# Shaping an antibody against cystatin-B

Our target is cystatin-B, a small inhibitor of cysteine proteases. Its site combines one side of a helix, neighbouring strands and nearby loops.

Target sequence: MLCGGTSQAKEADQEIQQLCDSMKPHAEQKAGKTYDVFTARSYKTQVVAGTNYFIKVHVGGDDHVHLRVHKQLPCNGGETSLSAMQQSKTHHDPIEFF

Starting antibody Fv: VH: QVQLVQSGAEVKKPGSSVKVSCKASGGIFGDLLLSWVRQAPGQGLEWMGSIIPALGTANYAQKFQGRVTITADESTSTAYMELSSLRSEDTAVYYCAREGLLNTYHWGQGTLVTVSS VL: DIQMTQSPSSVSASVGDRVTITCRASQGIGNIFNWYQQKPGKAPKLLIYAASSLQSGVPSRFSGSGSGTDFTLTISSLQPEDFATYYCQQPRSGWTFGQGTKVEIK

The prefixes H: and L: mark the antibody's heavy and light chains, and unprefixed residues belong to the target. Numbering runs sequentially along each chain. Every structure and binding effect here is computed, with nothing measured at the bench.

The helix presents E15, I16 and L19, the strands offer T45, Y53 and K71, and a loop carries P74, C75 and N76. Each variant is built on the best design so far, which we call the template.

## 1. H:G27S and H:D31E

Could you tell me whether H:G27S with H:D31E is likely to hurt the interaction? No, the pair is predicted to help.

In CDR-H1, serine keeps glycine's backbone hydrogen bond to D13, adds another to K10, and bonds D13 and Y43 through its hydroxyl. Glutamate, one carbon longer than aspartate, reaches a salt bridge with K10 and stays against T45 and T51, though a backbone bond to T51 disappears. Either change could explain the gain, and both enter the template.

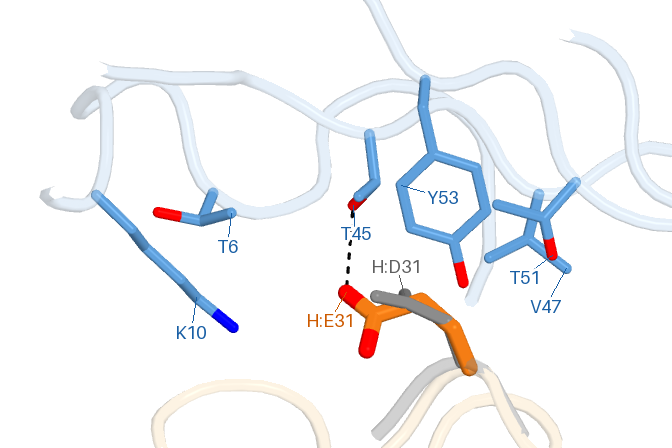
H:D31E beside target K10, T45 and T51, with the old side chain gray, the new one orange and target residues blue. Only one of the repeated predictions is pictured each time, with dashes for its possible hydrogen bonds; the text follows the consensus of the predictions, so the two can differ.

## 2. H:G26N and H:Y105H

We need a binder at least as good as the template. Does H:G26N with H:Y105H clear that bar? No, its predicted binding falls short.

H:N26 in CDR-H1 hydrogen-bonds to E15, where glycine only grazed D13. In CDR-H3, histidine loses tyrosine's faint touch on P74. These contacts do not readily explain the decline, and neither change is kept.

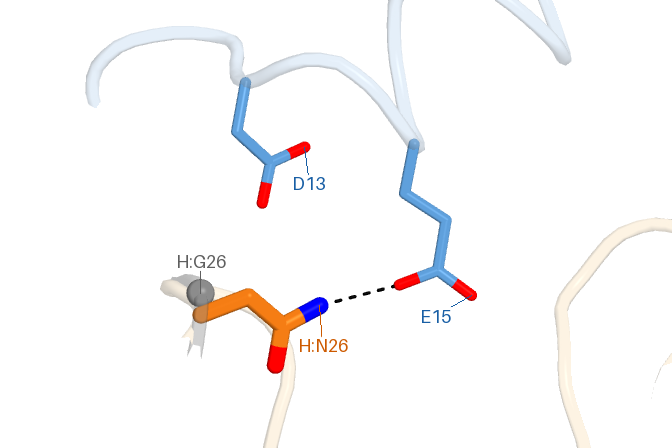
H:G26N near target D13 and E15.

## 3. H:S27G and H:I28T

Do H:S27G and H:I28T leave binding intact? No, they are expected to impair it.

Glycine gives up serine's hydrogen bonds, while threonine rests against Y43 instead of E15 and I16. The framework residues H:Q1 and H:V2 also lose their helix contacts. Either change may loosen this edge of the interface, so the template stands.

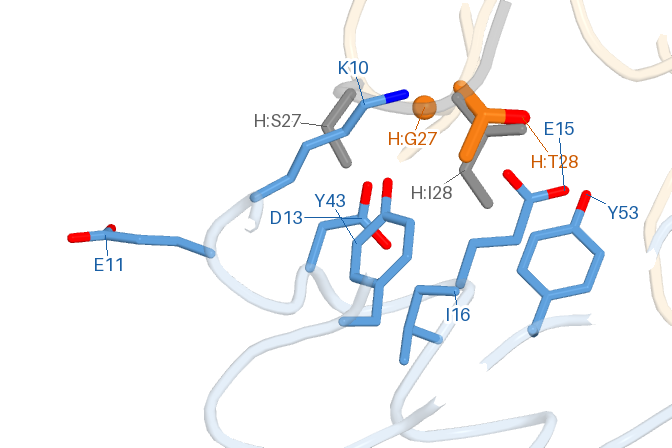
H:S27G and H:I28T among target D13, E15, I16 and Y43.

## 4. H:E31S and H:L55M

Is H:E31S with H:L55M harmful or helpful to the complex? Neither, as the prediction is roughly neutral.

Serine loses K10 and T45 but stays against T51, hydrogen-bonding to it through the backbone and also to Y53. Methionine in CDR-H2 covers V47 as leucine did. New contacts may offset those lost, suggesting that the K10 salt bridge is replaceable. We keep the template.

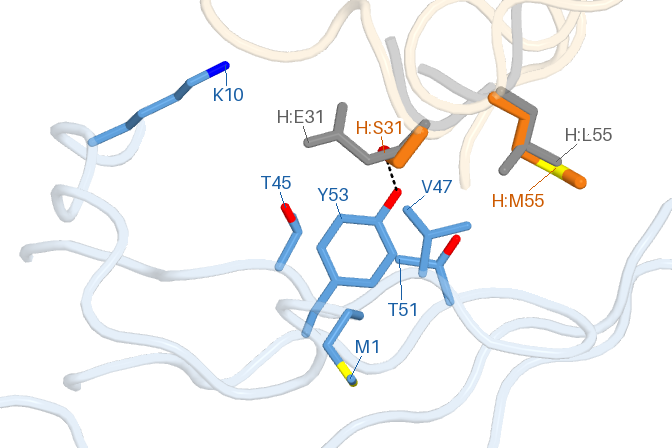
H:E31S and H:L55M with target K10, V47, T51 and Y53.

## 5. H:E31F

Would you expect H:E31F to hurt the interaction? Yes, the prediction says it does.

The ring lies against T45, V47 and T51, but cannot form glutamate's salt bridge or its hydrogen bond to T45. Since the serine variant holds level, this position seems to prefer a polar group to a bulky hydrophobic one. Glutamate stays.

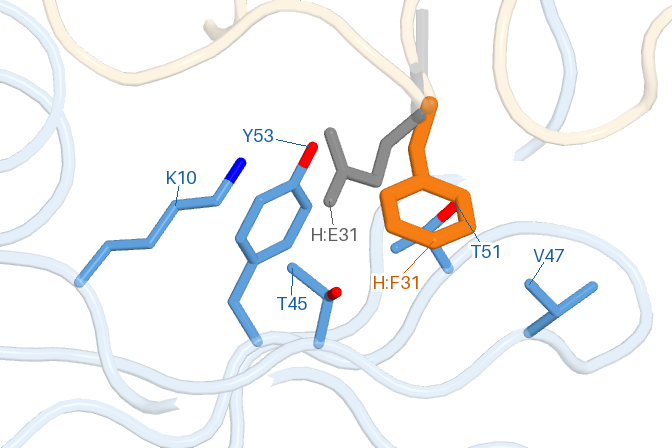
H:E31F beside target K10, T45, V47 and T51.

## 6. H:R98F

Does H:R98F at least match the template? No, it is predicted to fall far short.

H:R98, at the base of CDR-H3, forms a salt bridge with E15. Phenylalanine removes the positive charge, and the antibody can no longer be placed reliably on the target. We infer that the charge pair is an anchor, although arginine may also support the loop's shape. It stays.

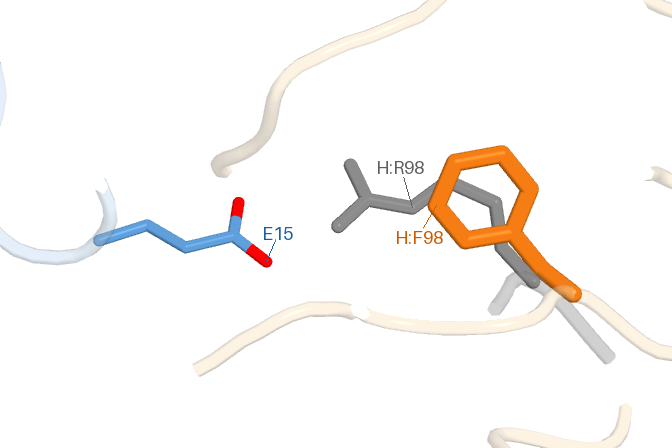
H:R98F with target E15.

## 7. H:L33F and H:L101Y

Does binding come through H:L33F and H:L101Y unharmed? No, modelled binding drops sharply.

Phenylalanine meets P74 just as leucine did. Tyrosine in CDR-H3 keeps E15, L19 and Y53 and adds I16, but H:S27 loses bonds to K10 and Y43, and H:I28 loses E15. The extra bulk may displace CDR-H1, though we cannot blame either ring alone. Both are dropped.

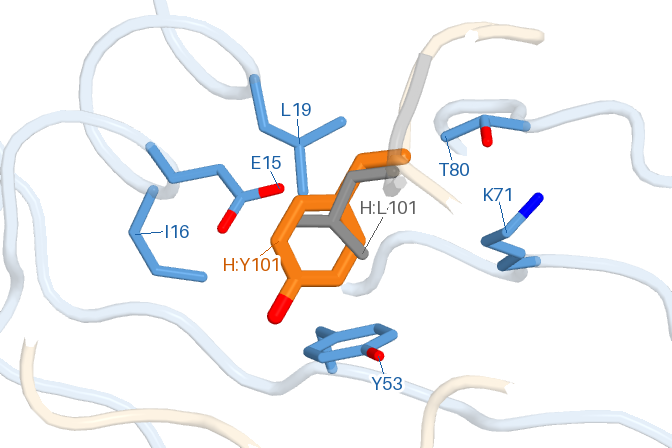
H:L101Y among target E15, I16, L19 and Y53.

## 8. H:L33E

Does H:L33E harm the complex or help it? It is predicted to help.

Both side chains rest against P74, so the contacts leave the gain unexplained. Perhaps glutamate's methylene groups preserve the packing while its charged tip suits the surroundings better. H:E33 joins the template.

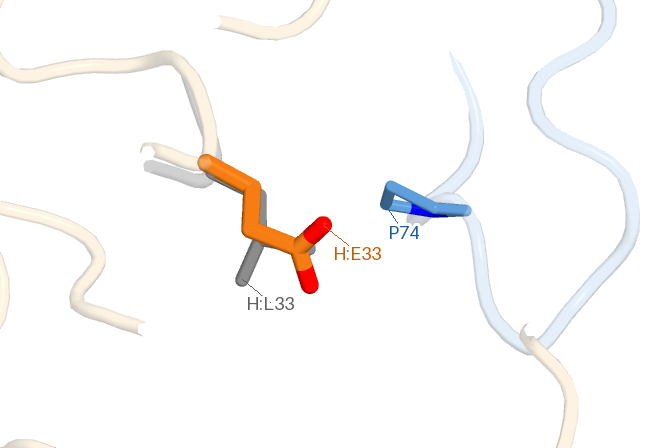
H:L33E beside target P74.

## 9. H:L101I and L:S53T

Can you say whether H:L101I with L:S53T is likely to weaken the interaction? No, predicted binding stays about the same.

Isoleucine retains E15, L19 and Y53, loses I16, and trades packing against K71 for a backbone hydrogen bond. Nearby, H:L102 gains S22, while H:G100 and H:N103 each lose a hydrogen bond. Neither L:S53 nor L:T53, in CDR-L2, engages the target steadily. Gains and losses seem to balance, and the template is unchanged.

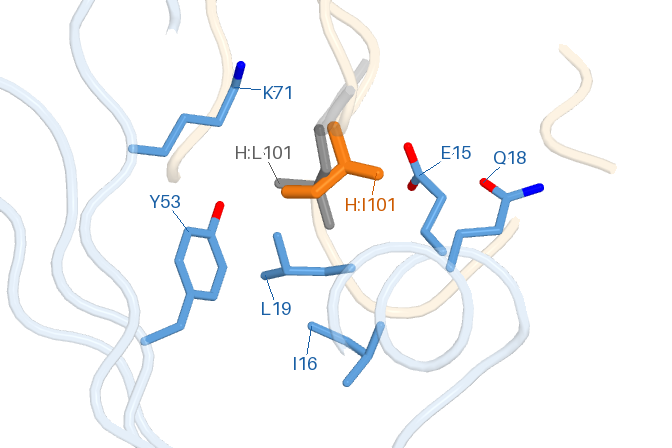
H:L101I with target E15, L19, Y53 and K71.

## 10. H:L101I

Is H:L101I alone at least as good as the template? Yes, the two match in the prediction.

Isoleucine again lies against E15, L19 and Y53, here with backbone bonds to E15 and K71. This patch apparently accepts either aliphatic isomer, and the light-chain change seems to have mattered little. The template keeps leucine.

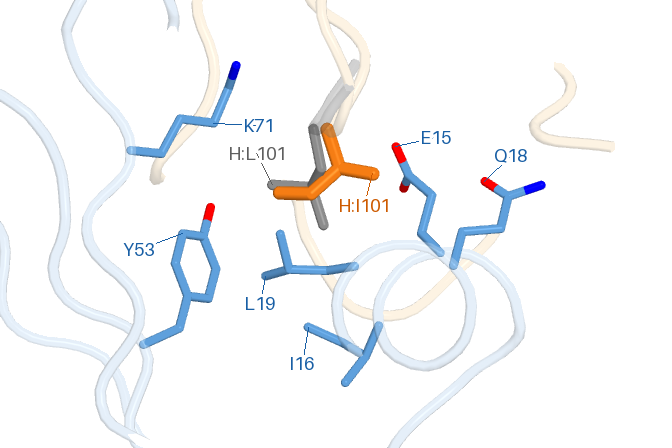
H:L101I among target E15, I16, L19, Y53 and K71.

## 11. H:L55S and H:L101I

Do H:L55S and H:L101I preserve binding? Yes, and they are predicted to improve it.

Isoleucine packs as before, while serine gives up leucine's contact with V47 and finds no lasting partner. Because H:L101I alone is neutral, the gain points to H:L55S, at least in this combination. The contacts do not say why, though a small polar residue may suit the interface rim. Both changes enter the template.

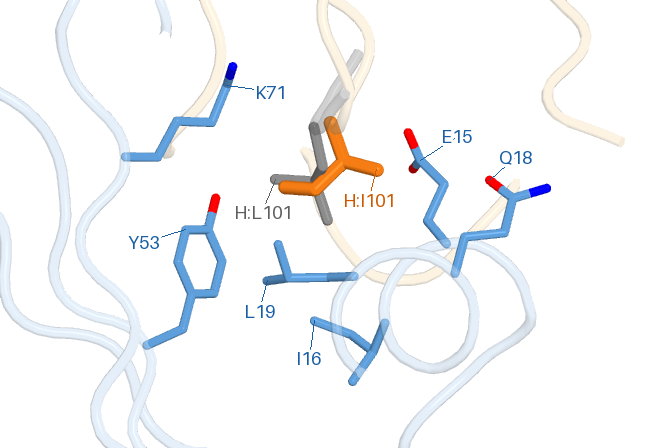
H:L101I beside target E15, L19 and Y53.

## 12. H:I52V and H:R98Y

Are H:I52V and H:R98Y together helpful or harmful? Very harmful, by the prediction.

H:I52 in CDR-H2 only brushes L73, whereas H:R98 pairs with E15. The variant yields no dependable arrangement of the complex. This echoes H:R98F and makes the lost arginine the likelier cause, although valine is not tested alone. Neither change is kept.

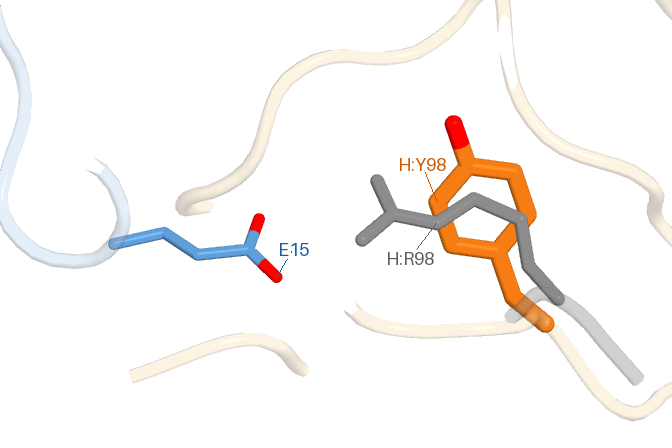
H:R98Y with target E15.

## 13. H:I28T and L:R92L

Do you think H:I28T with L:R92L is likely to hurt the interaction? Yes, the expected damage is large.

Threonine keeps I16 and hydrogen-bonds to E15, but loses isoleucine's packing against E15 and Y53. In CDR-L3, leucine merely leans on C75, where arginine bonded to the C75 backbone and to N76. The hold on both helix and loop may suffer, but we cannot divide the blame. The template stands.

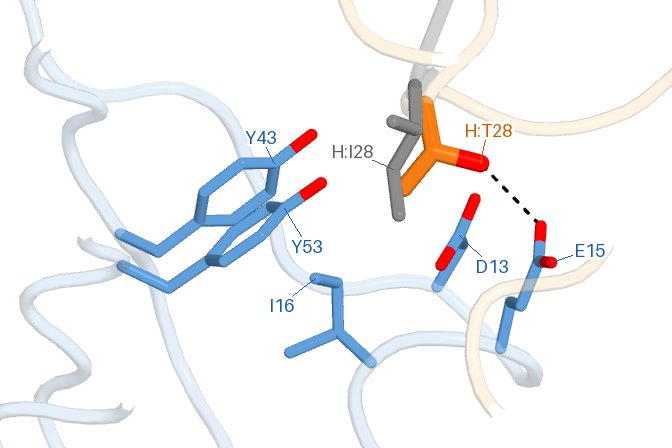
H:I28T near target E15, I16 and Y53.

## 14. H:E33D and H:E99D

Does H:E33D with H:E99D meet the template's standard? No, its computed binding falls far below it.

Both changes keep the charge and shorten the side chain. Both residues still touch P74, and H:D99 in CDR-H3 retains the salt bridge to K71, but no longer packs against that lysine. H:I101 also loses its backbone bond to K71. Reach seems to matter at one or both positions, so the glutamates remain.

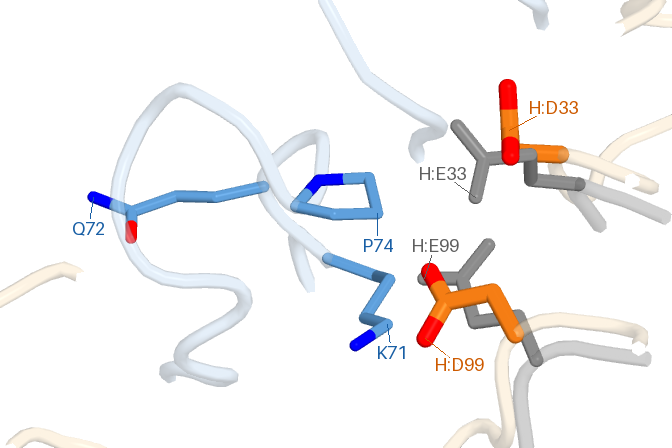
H:E33D and H:E99D beside target K71, Q72 and P74.

## 15. H:E99A

Does H:E99A leave binding intact? No, it is predicted to impair it severely.

Alanine loses both the salt bridge and the packing with K71, and scarcely reaches P74. H:L32 also parts from K71, and H:L102 from S22. Glutamate appears to organize the interface around the lysine, and we retain it.

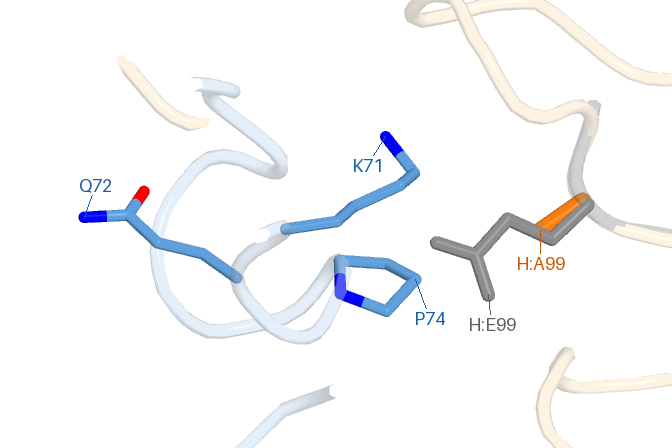
H:E99A with target K71 and P74.

## 16. H:Y105H

Is H:Y105H alone harmful or helpful? Harmful, according to the prediction.

Only a glancing contact with P74 disappears, which hardly explains the result. Tyrosine may instead support the shape of CDR-H3. This change could account for the decline in variant 2, leaving the effect of H:G26N unsettled. Tyrosine stays.

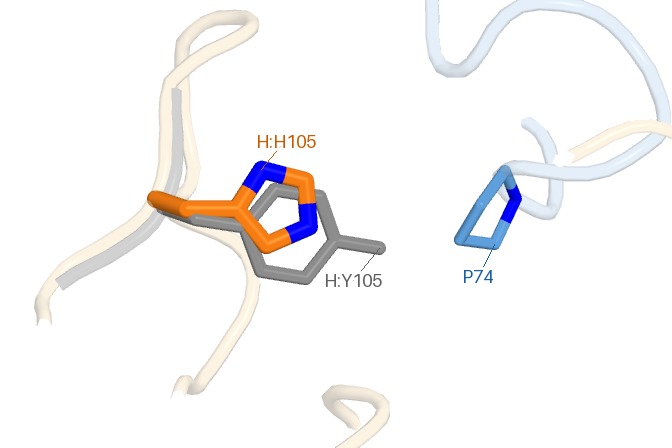
H:Y105H near target P74.

## 17. H:L32D

Would you say H:L32D is likely to hurt the interaction? Yes, the predicted loss is severe.

H:L32 in CDR-H1 lies against K71, and with aspartate there is no trustworthy placement of the antibody. An acid beside lysine may sound attractive, but lysine also has a long hydrocarbon stem, and its charge already pairs with H:E99. Aspartate probably sacrifices packing and buries a surplus charge. Leucine remains.

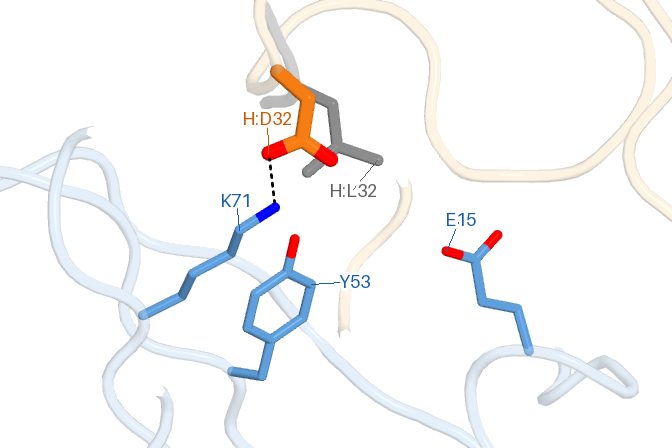
H:L32D with target E15, Y53 and K71.

## What this target wants

The best design overall is variant 11: VH: QVQLVQSGAEVKKPGSSVKVSCKASGSIFGELELSWVRQAPGQGLEWMGSIIPASGTANYAQKFQGRVTITADESTSTAYMELSSLRSEDTAVYYCAREGILNTYHWGQGTLVTVSS VL: DIQMTQSPSSVSASVGDRVTITCRASQGIGNIFNWYQQKPGKAPKLLIYAASSLQSGVPSRFSGSGSGTDFTLTISSLQPEDFATYYCQQPRSGWTFGQGTKVEIK

It carries H:G27S, H:D31E, H:L33E, H:L55S and H:L101I. Its predicted binding is far better than that of the starting antibody, and its interface is modelled with confidence.

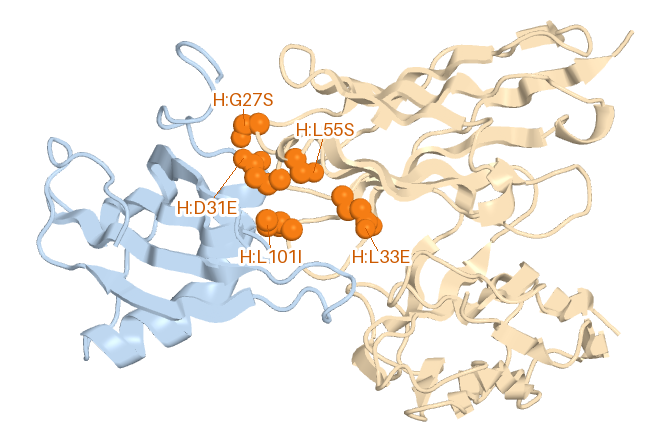
The whole final complex, with the target pale blue, the antibody pale orange and side chains that differ from the start as orange spheres.

The predictions favor two charge pairs, H:R98 with E15 and H:E99 with K71, backed by hydrophobic H:L32 against that lysine. Along the helix, they favor aliphatic packing from H:I28, H:L102 and either leucine or isoleucine at H:101.

Around this core, the preferred design is polar. It has a hydrogen-bonding side chain at H:31, glutamate at H:33 beside P74, and a small serine at H:55. H:S27 bonds to K10, D13 and Y43, and L:R92 to C75 and N76, though the evidence for these two, as for H:I28, comes from paired changes.

The predictions argue against aromatic replacements at H:31 or H:98, aspartate at H:32, alanine at H:99 and histidine at H:105. They also disfavor adding rings at H:33 and H:101 together, or shortening H:E33 and H:E99 together, even when the charges are preserved.